Substitutions at the interface of a minibinder and a flavin reductase

The target was a flavin reductase from Actinomycetota: MTAIDHNARKAPHPDAGPAEVSPAELREAMGHFATGVTVITSVDACGEPVGTTANAVTSLSLDPPLVLVCFDLNSSTLAAIRGHGAFAVNVLGHRQRHLSANFARRGLSAVWDEVRHHRGPTGSPRLADVIAVIECTVEHALPGGDHEIVIGRVRHVATGGEDGTPLLFWRGRYASIDGQLSA

The starting minibinder had 71 residues: MKNFTEEEKKKIEKFYKNIPDNAKEFLEFALEDADKETPEVAKKMIAGTMAYIKRKMKRLQKRGQKEAEQN

The predicted pose of the binder on its target:
């Protein structure tokens, strides 16, 4: 027998040491998953616009229509969303790299003076010239490590822009579509 | 402005006349989008945009008054 110590033949997995994936390893691997780029917008308690660049955005459900966005717990846009109860997902076009860069920087209130925008039907800012906008009310918010998952119920959508070509993010760099593959 | 009553149009036009040119662009953009919406949605969009413009103008006016008083 053989049941004699079949545990000894299952050598311990290398989980006996510090084998966790580092943040750098995860960031590198996830960087190979190309994404679009968005600016998530909302309104703070004073009625002023807020926004942050995000690419951790996904469709969640068609019925009911849900999306989700992941925010750093320290995000001022997340704090505003909690109070406002709504947000807009502004999907950026390839010519809008400057907006992505500007909204990725913390504390730049002056960025709002340099971009055309208006309030959408949820009261959330819609940015000009985006390729799509998805306006949501907050459905749920869930913890996710150092982030919060915000599930949005989609209330209004619009697509626009004659070009429609998206801004992409891949391997830590902005990119655009060079061509389309045949079916 | 197909989504607005004549009274609402008059209020919007008066507001438009009395705001600076850079604020006119924001309102023009909102009005263009509002034409693509239902009347209820359009009304919310324009009201929110006008309120934002009013707040922004009020802050600029206060800053100008402080500068003039200090000179």
């Amino acid at each position: 027998m053989t049941a004699i110590d079949h545990n000894a033949r299952k050598a311990p997995h290398p989980d006996a040491g510090p084998a966790e994936v580092s943040p750098a390893e995860l960031r590198e691997a996830m960087g190979h998953f190309a994404t679009g780029v968005t600016v998530i917008t909302s309104v703070d308690a004073c009625g002023e616009p807020v926004g942050t660049t995000a690419n951790a955005v996904t469709s969640l459900s068609l019925d009911p229509p849900l999306v989700l966005v992941c925010f750093d717990l320290n995000s001022s846009t997340l704090a505003a969303i909690r109070g406002h109860g709504a947000f807009a997902v502004n999907v950026l076009g390839h010519r809008q790299r400057h907006l992505s860069a500007n909204f990725a920087r913390r504390g730049l209130s002056a960025v709002w003076d340099e971009v055309r925008h208006h309030r959408g039907p949820t009261g959330s800012p819609r940015l000009a010239d985006v390729i799509a906008v998805i306006e949501c009310t907050v459905e749920h918010a869930l913890p996710g490590g150092d982030h919060e998952i915000v599930i949005g119920r989609v209330r209004h959508v619009a697509t626009g822009g004659e070009d429609g070509t998206p801004l992409l993010f891949w391997r830590g760099r902005y990119a655009s579509i060079d061509g389309q593959l045949s079916a | 402005m197909k989504n607005f009553t004549e009274e609402e149009k008059k209020k919007i036009e008066k507001f438009y006349k009395n705001i600076p040119d850079n604020a006119k662009e924001f309102l023009e953009f909102a009005l263009e989008d509002a034409d693509k919406e239902t009347p209820e949605v359009a009304k919310k969009m324009i009201a929110g945009t006008m309120a934002y413009i009013k707040r922004k103008m009020k802050r600029l006016q206060k800053r100008g008054q402080k500068e003039a008083e200090q000179n």

The site centred on the target's strand from His117 to Gly120, flanked by Arg116 and Pro121 in loops, with Arg126, Asp113 and the Gly47 to Pro49 segment nearby. The binder met it with its second and third helices and the loop between them. All structures and binding outcomes here were computed, and none came from an assay. Each candidate was made from the best design so far, the incumbent, and compared with it.

With p.Asn22Lys and p.Phe29Ser engineered into the binder, the target was predicted to find it a far tighter partner. Both positions lay in helix 2, and residue 22 made no steady contact before or after. Phe29 had spread across target Arg116, His117, His118, Leu127 and Ala128. Serine touched only Arg116 and His118 but hydrogen-bonded to the latter, and binder Asp33 gained a salt bridge to target Arg126. A small side chain may have let these polar groups meet, though this candidate did not separate the two substitutions. Both were carried forward.

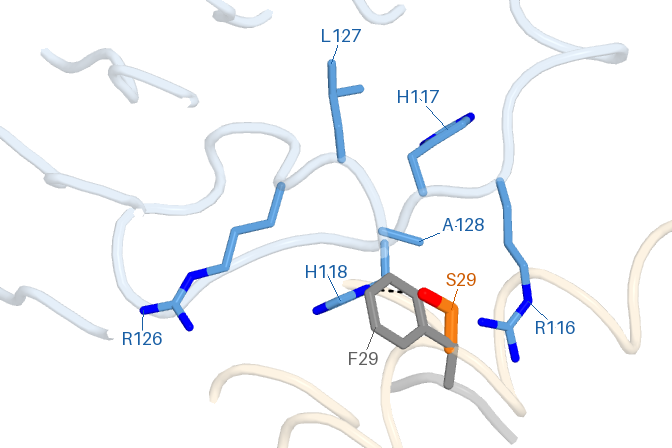
Close-up of p.Phe29Ser, with the old side chain gray, the new one orange, and target residues including Arg116, His118 and Arg126 blue. Here and below, any dashes link polar atoms that lie close in one sampled model; the text counts only contacts that most of the models share.

I'd call p.Ser29Tyr with p.Asp33Glu a predicted loser for binding the target. Tyrosine covered more of the site but lacked serine's hydrogen bond to target His118. Glu33 kept the negative charge yet lost both the hydrogen bond to His118 and the salt bridge to target Arg126, suggesting that the acid's length mattered. Binder Ala30 and Thr49 also lost their hold on the central strand. The incumbent stayed.

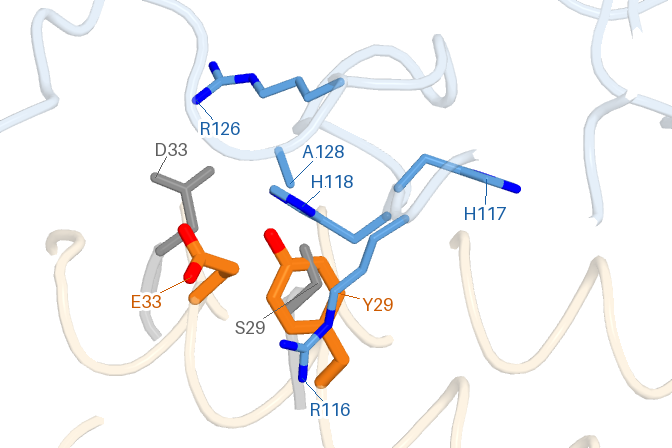
The p.Ser29Tyr and p.Asp33Glu substitutions beside target Arg116, His117, His118, Arg126 and Ala128.

Under p.Phe26Asp and p.Gly48Glu, predicted binding improved. In helix 2, Asp26 still lay against target His117, as phenylalanine had, and added a hydrogen bond to its backbone. In helix 3, Gly48 had only grazed target Arg119, whereas the binder's new Glu48 rested on Arg119 and Gly123. Binder Ser29 lost contact with target Arg116. Acids plausibly suited this arginine-rich stretch, although either substitution could have supplied the gain. This candidate became the incumbent.

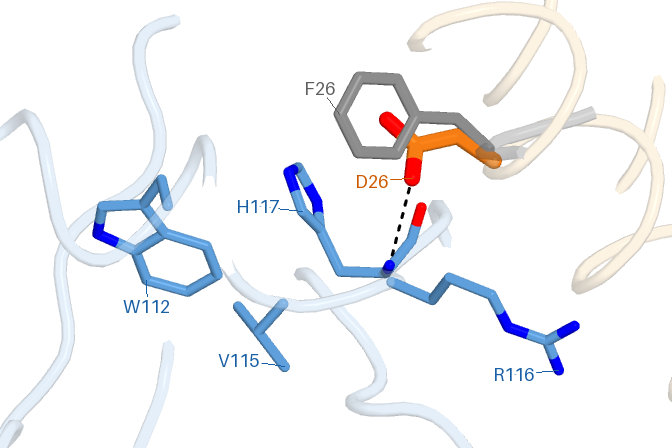
The p.Phe26Asp substitution with target Trp112, Val115, Arg116 and His117.

Introduced together, p.Ala30Gln and p.Tyr52Leu gave a computed affinity that was severely compromised. Ala30 had sat against target His118, and Tyr52 in helix 3 against target Pro49, His117 and Arg119. The candidate could not be placed reliably on the target, so its contacts were unknown. Crowding at position 30 and loss of the broad ring at 52 were both possible causes. Neither substitution was kept.

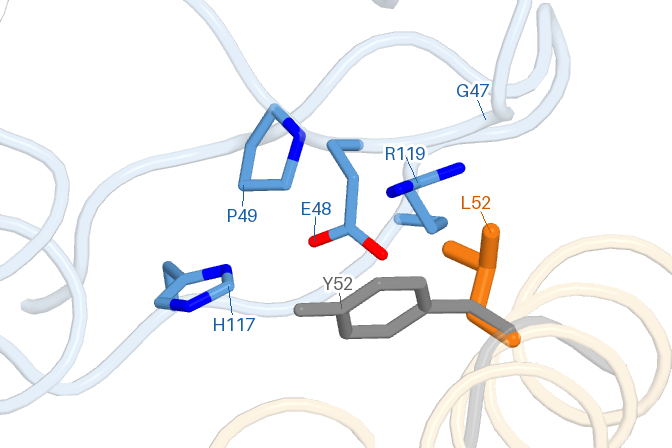
The p.Tyr52Leu substitution, with the variant laid onto the earlier design's pose, near target Pro49, His117 and Arg119.

When p.Ala30Val and p.Glu48Ile were introduced, the modelled complex was much weaker. Again no trustworthy binding arrangement emerged. Branched valine may have fitted poorly where alanine met target His118, while isoleucine removed an acid that had lain against target Arg119 and Gly123. The pair was discarded.

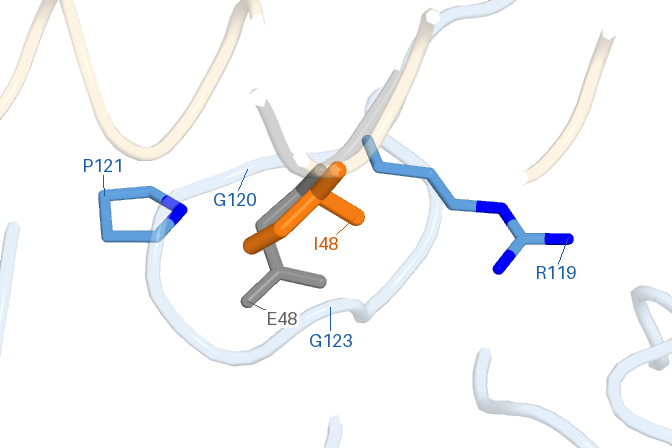
The binder's p.Glu48Ile substitution with target Arg119, Gly120, Pro121 and Gly123.

Modelling suggested that, upon p.Ser29Leu and p.Asp33Thr, the binder lost affinity. Leucine reached target His117, His118 and Ala128, and threonine still touched His118. However, neither hydrogen-bonded to that histidine, and neutral threonine could not replace the salt bridge to target Arg126. Extra nonpolar contact apparently did not repay the lost polar bonds, and the incumbent stood.

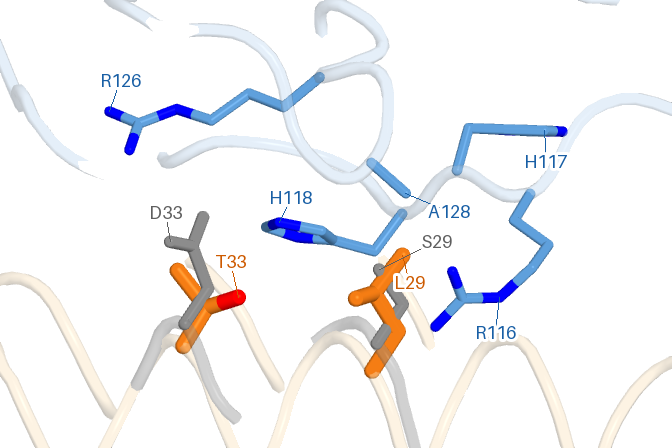
The p.Ser29Leu and p.Asp33Thr substitutions near target His117, His118, Arg126 and Ala128.

With p.Tyr52Phe and p.Arg55Tyr in helix 3, the binder was predicted to be a looser partner. Phe52 preserved the ring's contacts with target Pro49, His117 and Arg119. Tyr55 removed a positive charge close to Arg119 and both touched and hydrogen-bonded to the target's Glu48. Those local changes did not explain the loss, although binder Glu32 now sat near target Asp129, a possible source of repulsion. Both substitutions were dropped.

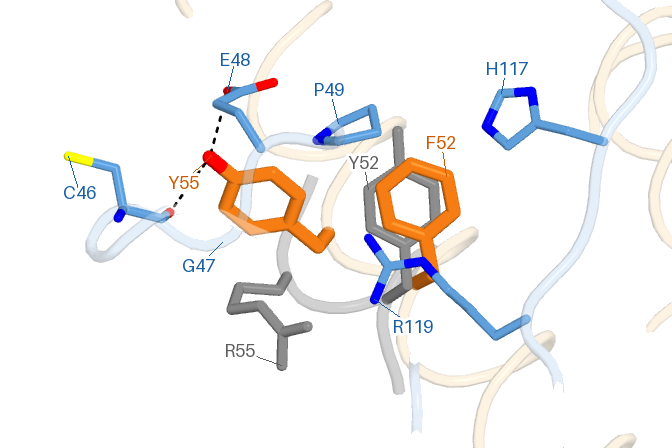
The p.Tyr52Phe and p.Arg55Tyr substitutions with target Glu48, Pro49, His117 and Arg119.

I'd call p.Lys22Gln with p.Ser29Phe a heavy loser in predicted binding. In this incumbent, Lys22 leaned on target Asp113 and hydrogen-bonded to the backbone of Val115, whereas glutamine only brushed Asp113. Phenylalanine regained its broad footprint, across target Arg116 to His118 and Arg126 to Ala128, at the cost of serine's hydrogen bond. A new hydrogen bond from binder Tyr52 to target His117 did not rescue the candidate, which was set aside.

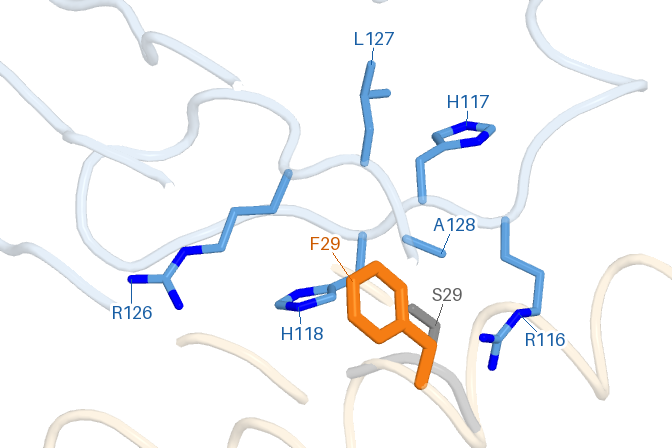
The p.Ser29Phe substitution against target Arg116 to His118 and Arg126 to Ala128.

Under p.Glu32Val alone, computed binding improved. This helix 2 glutamate had formed a salt bridge with target Arg116, and valine made no steady contact, so the position's own contacts did not account for the gain. In the resulting model, binder Glu25 and Asp26 both paired with Arg116, which may have made another acid unnecessary. Val32 joined the incumbent.

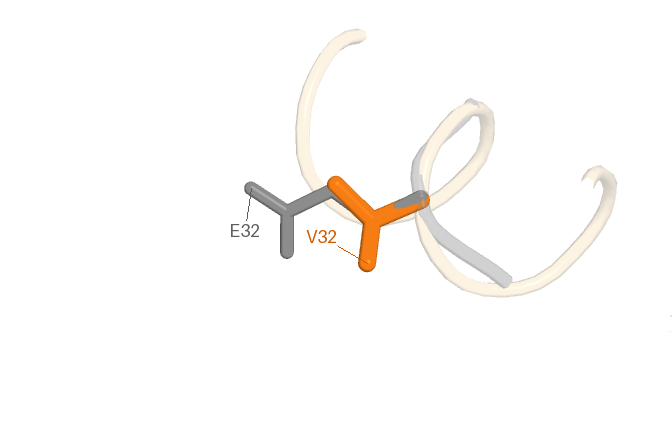
The p.Glu32Val substitution, with the old binder laid onto the new pose and no target residue close enough to draw.

Introduced into helix 3, p.Arg63Met gave a lower predicted affinity. Arg63 had formed a salt bridge with target Asp113, while methionine, long but uncharged, found no lasting partner. As the only substitution, it suggested that this peripheral charge pair was useful. Arginine was retained.

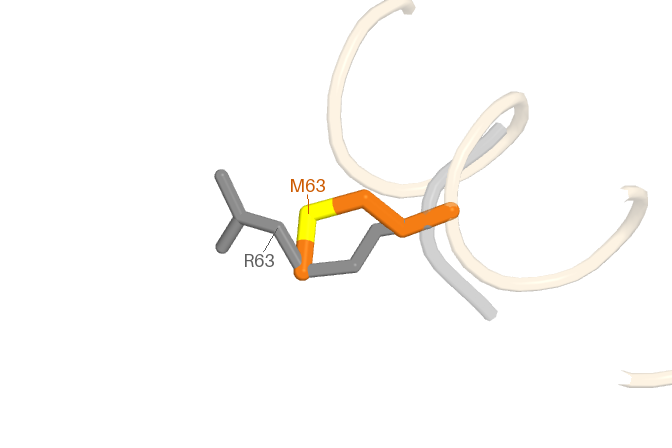
The p.Arg63Met substitution, with the old binder laid onto the new pose and no target residue within drawing range.

When p.Glu8Gln and p.Ser29Phe were introduced, the complex was predicted to be weaker. Position 8, in helix 1, had no steady target contact in either form. Ser29 by now only skimmed target His118, and phenylalanine again covered the surrounding patch. Binder Lys22 picked up target Asp113 and Val115, and binder Asp33 settled against His118, but binder Glu25 and Asp26 lost their salt bridges to target Arg116. That looked like a poor exchange, and the incumbent remained.

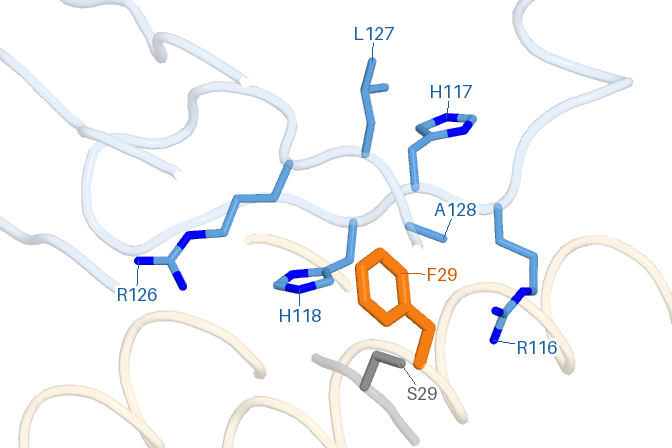
The p.Ser29Phe substitution among target residues including Arg116, His118 and Leu127.

Modelling suggested that p.Ser29Phe with p.Lys43Val cost the binder affinity. Neither lysine nor valine at position 43, in helix 3, engaged the target steadily. The ring occupied much the same patch, with the same gains at binder Lys22 and Asp33 and the same broken bridges to target Arg116. The repetition pointed toward the shared substitution. Neither was adopted.

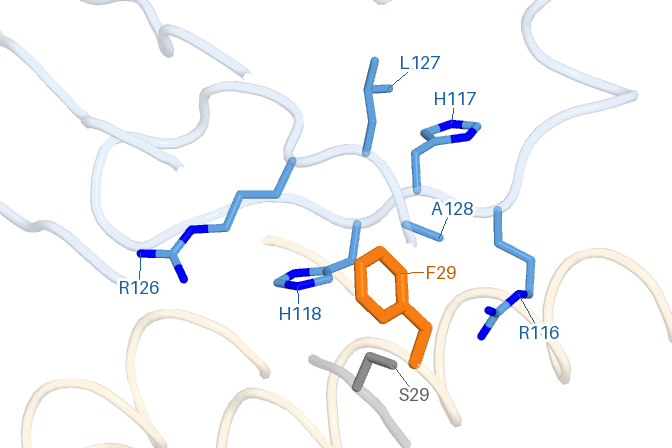
The p.Ser29Phe substitution with target Arg116, His117, His118, Leu127 and Ala128.

With p.Ser29Phe alone, the target was expected to find the binder a looser partner. This isolated the effect: phenylalanine touched much more of the target than serine, yet binder Glu25 and Asp26 again lost their salt bridges to target Arg116. Since serine itself hardly made contact in this incumbent, I inferred that its value lay in being small enough to let helix 2 seat favorably. That also fitted the tyrosine and leucine candidates. Serine stayed.

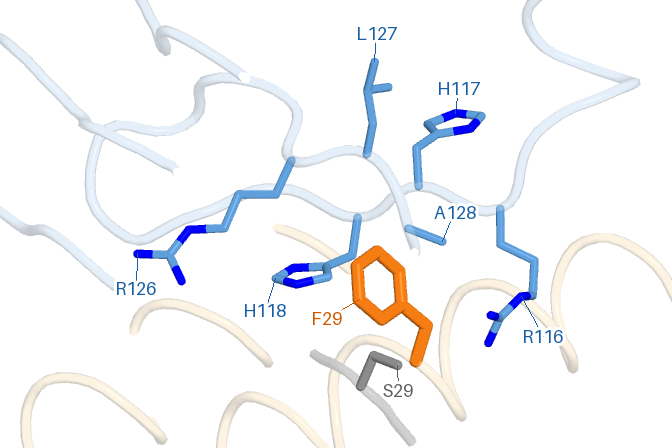
The p.Ser29Phe substitution beside the target's Arg116 to His118 and Arg126 to Ala128 segments.

I'd call p.Ala23Val with p.Ser29Phe a predicted loser by a wide margin. Position 23, in helix 2, made no steady target contact either way, and the ring now reached only target His118 and Ala128. Binder Asp26 lost its bridge to target Arg116, and binder Glu37 left target Pro121, although binder Asp33 and Tyr52 gained contacts. Valine may have deepened the loss indirectly by altering how the helices packed. The pair was rejected.

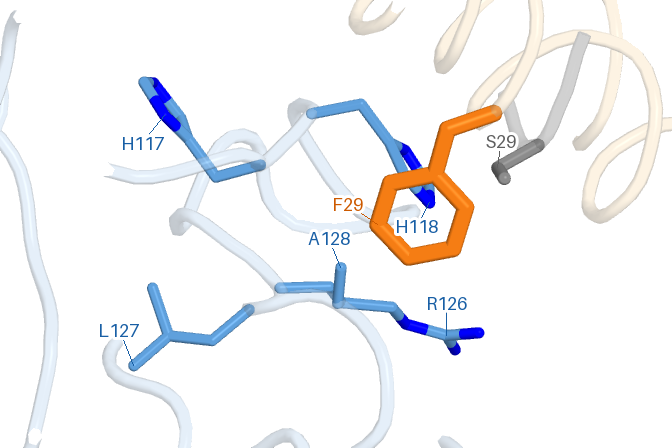
The p.Ser29Phe substitution near target His117, His118 and Arg126 to Ala128.

Under p.Met45Leu and p.Leu60Phe, both in helix 3, predicted binding was badly impaired. Methionine had lain over target Gly120 and Pro121, whereas leucine met His118 instead. Phe60 lost leucine's faint touch on target Asp113. Binder Lys22 and Ser29 gained hydrogen bonds, but the salt bridges to target Arg116 disappeared. A branched side chain may have followed the Gly120 and Pro121 surface less well, though position 60 could have shared the blame. The incumbent held.

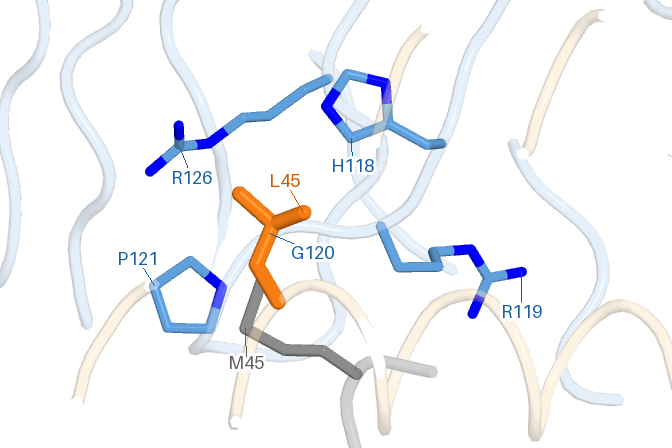
The p.Met45Leu substitution with target His118 to Pro121 and Arg126.

Introduced together, p.Glu37Gly and p.Met45Phe gave a greatly reduced computed affinity. Glu37, in the binder's loop, had rested on target Pro121 and hydrogen-bonded to His156, while glycine scarcely reached Pro121. Phe45 contacted target Arg119 to Pro121 and Gly123, but binder Val41 came off Pro121, and binder Glu25 and Asp26 no longer nestled against target Arg116. A floppier loop, a rigid ring or both may have shifted the binder. Neither substitution was carried forward.

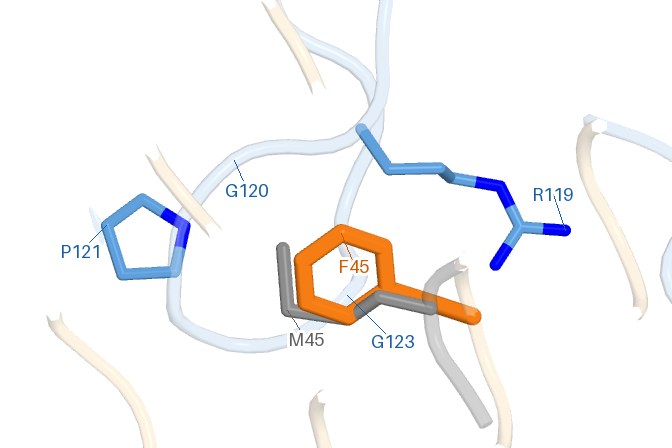
The p.Met45Phe substitution, with the old binder laid onto the new pose, beside target Arg119, Gly120, Pro121 and Gly123.

When p.Ala30Leu and p.Arg55Asn were introduced, the modelled complex was weaker. Leu30 stayed against target His118 and added a hydrogen bond to it through the binder's backbone. Arg55 had hydrogen-bonded to the backbone of target Gly47 and paired with the target's Glu48, and the shorter, neutral asparagine did neither. Binder Lys22 and Ser29 gained hydrogen bonds, while the bridges to target Arg116 broke. The lost charge pairs plausibly outweighed the gains, and the incumbent was kept.

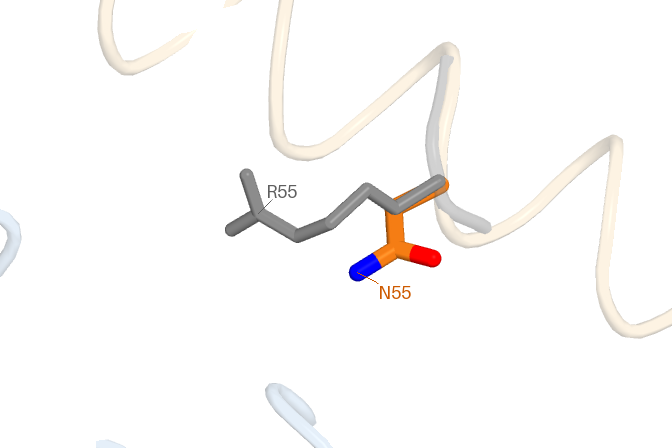
The p.Arg55Asn substitution, with the old binder laid onto the new pose and no target residue near enough to show.

Modelling suggested that, upon p.Gly64Ala, the binder retained about the same affinity. Neither residue made steady target contact from this position late in helix 3. Alanine generally favors helices more than glycine does, but no benefit showed here, and the incumbent kept glycine.

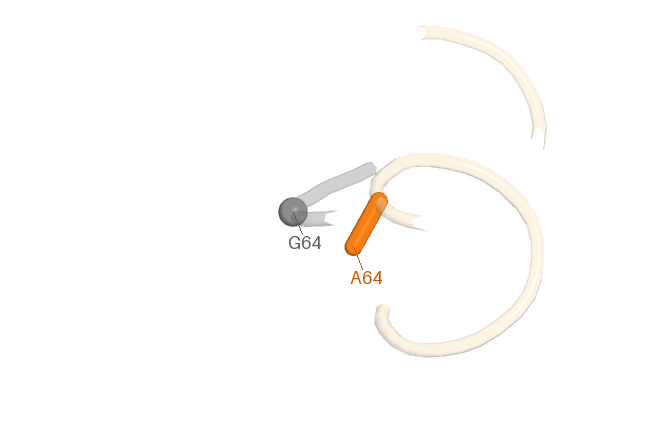
The p.Gly64Ala substitution, with no target residue close enough to draw.

The best design carried p.Asn22Lys, p.Phe26Asp, p.Phe29Ser, p.Glu32Val and p.Gly48Glu. It was predicted to bind far better than the start, with a confidently modelled interface, and its sequence was: MKNFTEEEKKKIEKFYKNIPDKAKEDLESALVDADKETPEVAKKMIAETMAYIKRKMKRLQKRGQKEAEQN

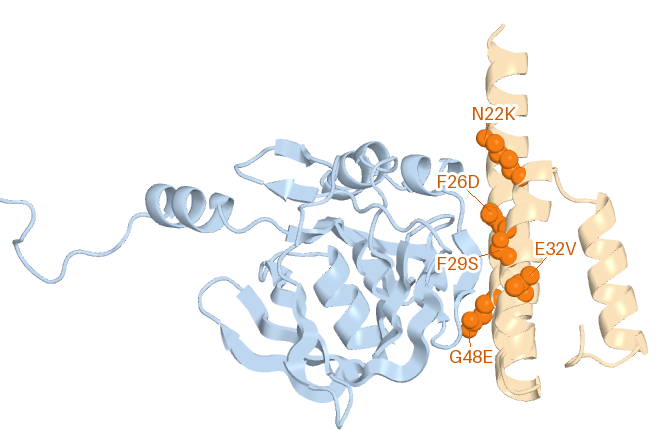
The whole final complex, with the target pale blue, the binder pale orange and side chains that differ from the start as orange spheres.

Overall, the predictions favored a helix 2 with small residues facing target His118, namely Ser29 and Ala30, and well-placed acids on either side. Binder Glu25 and Asp26 paired with target Arg116, and binder Asp33 engaged target His118 and Arg126. Position 32 did better as valine than as another acid. Around target Pro121, the favored binder offered Glu37, nonpolar Val41 and flexible Met45. Its Glu48 and Thr49 met target Arg119, and its aromatic Tyr52 covered target Pro49 and His117. Further along helix 3 it used long, basic side chains, Arg55 and Arg59 for the target's Glu48, and Lys56 and Arg63 for target Asp113.

The predictions argued most directly against phenylalanine at binder position 29 and against removing the charge at 63, since each was tested alone. Paired substitutions gave less specific warnings against enlarging Ala30 or replacing Asp33, Met45, Tyr52 or Arg55. At this site, covering more surface with a bulky side chain repeatedly failed to improve predicted binding when it came at the expense of the surrounding salt bridges and hydrogen bonds.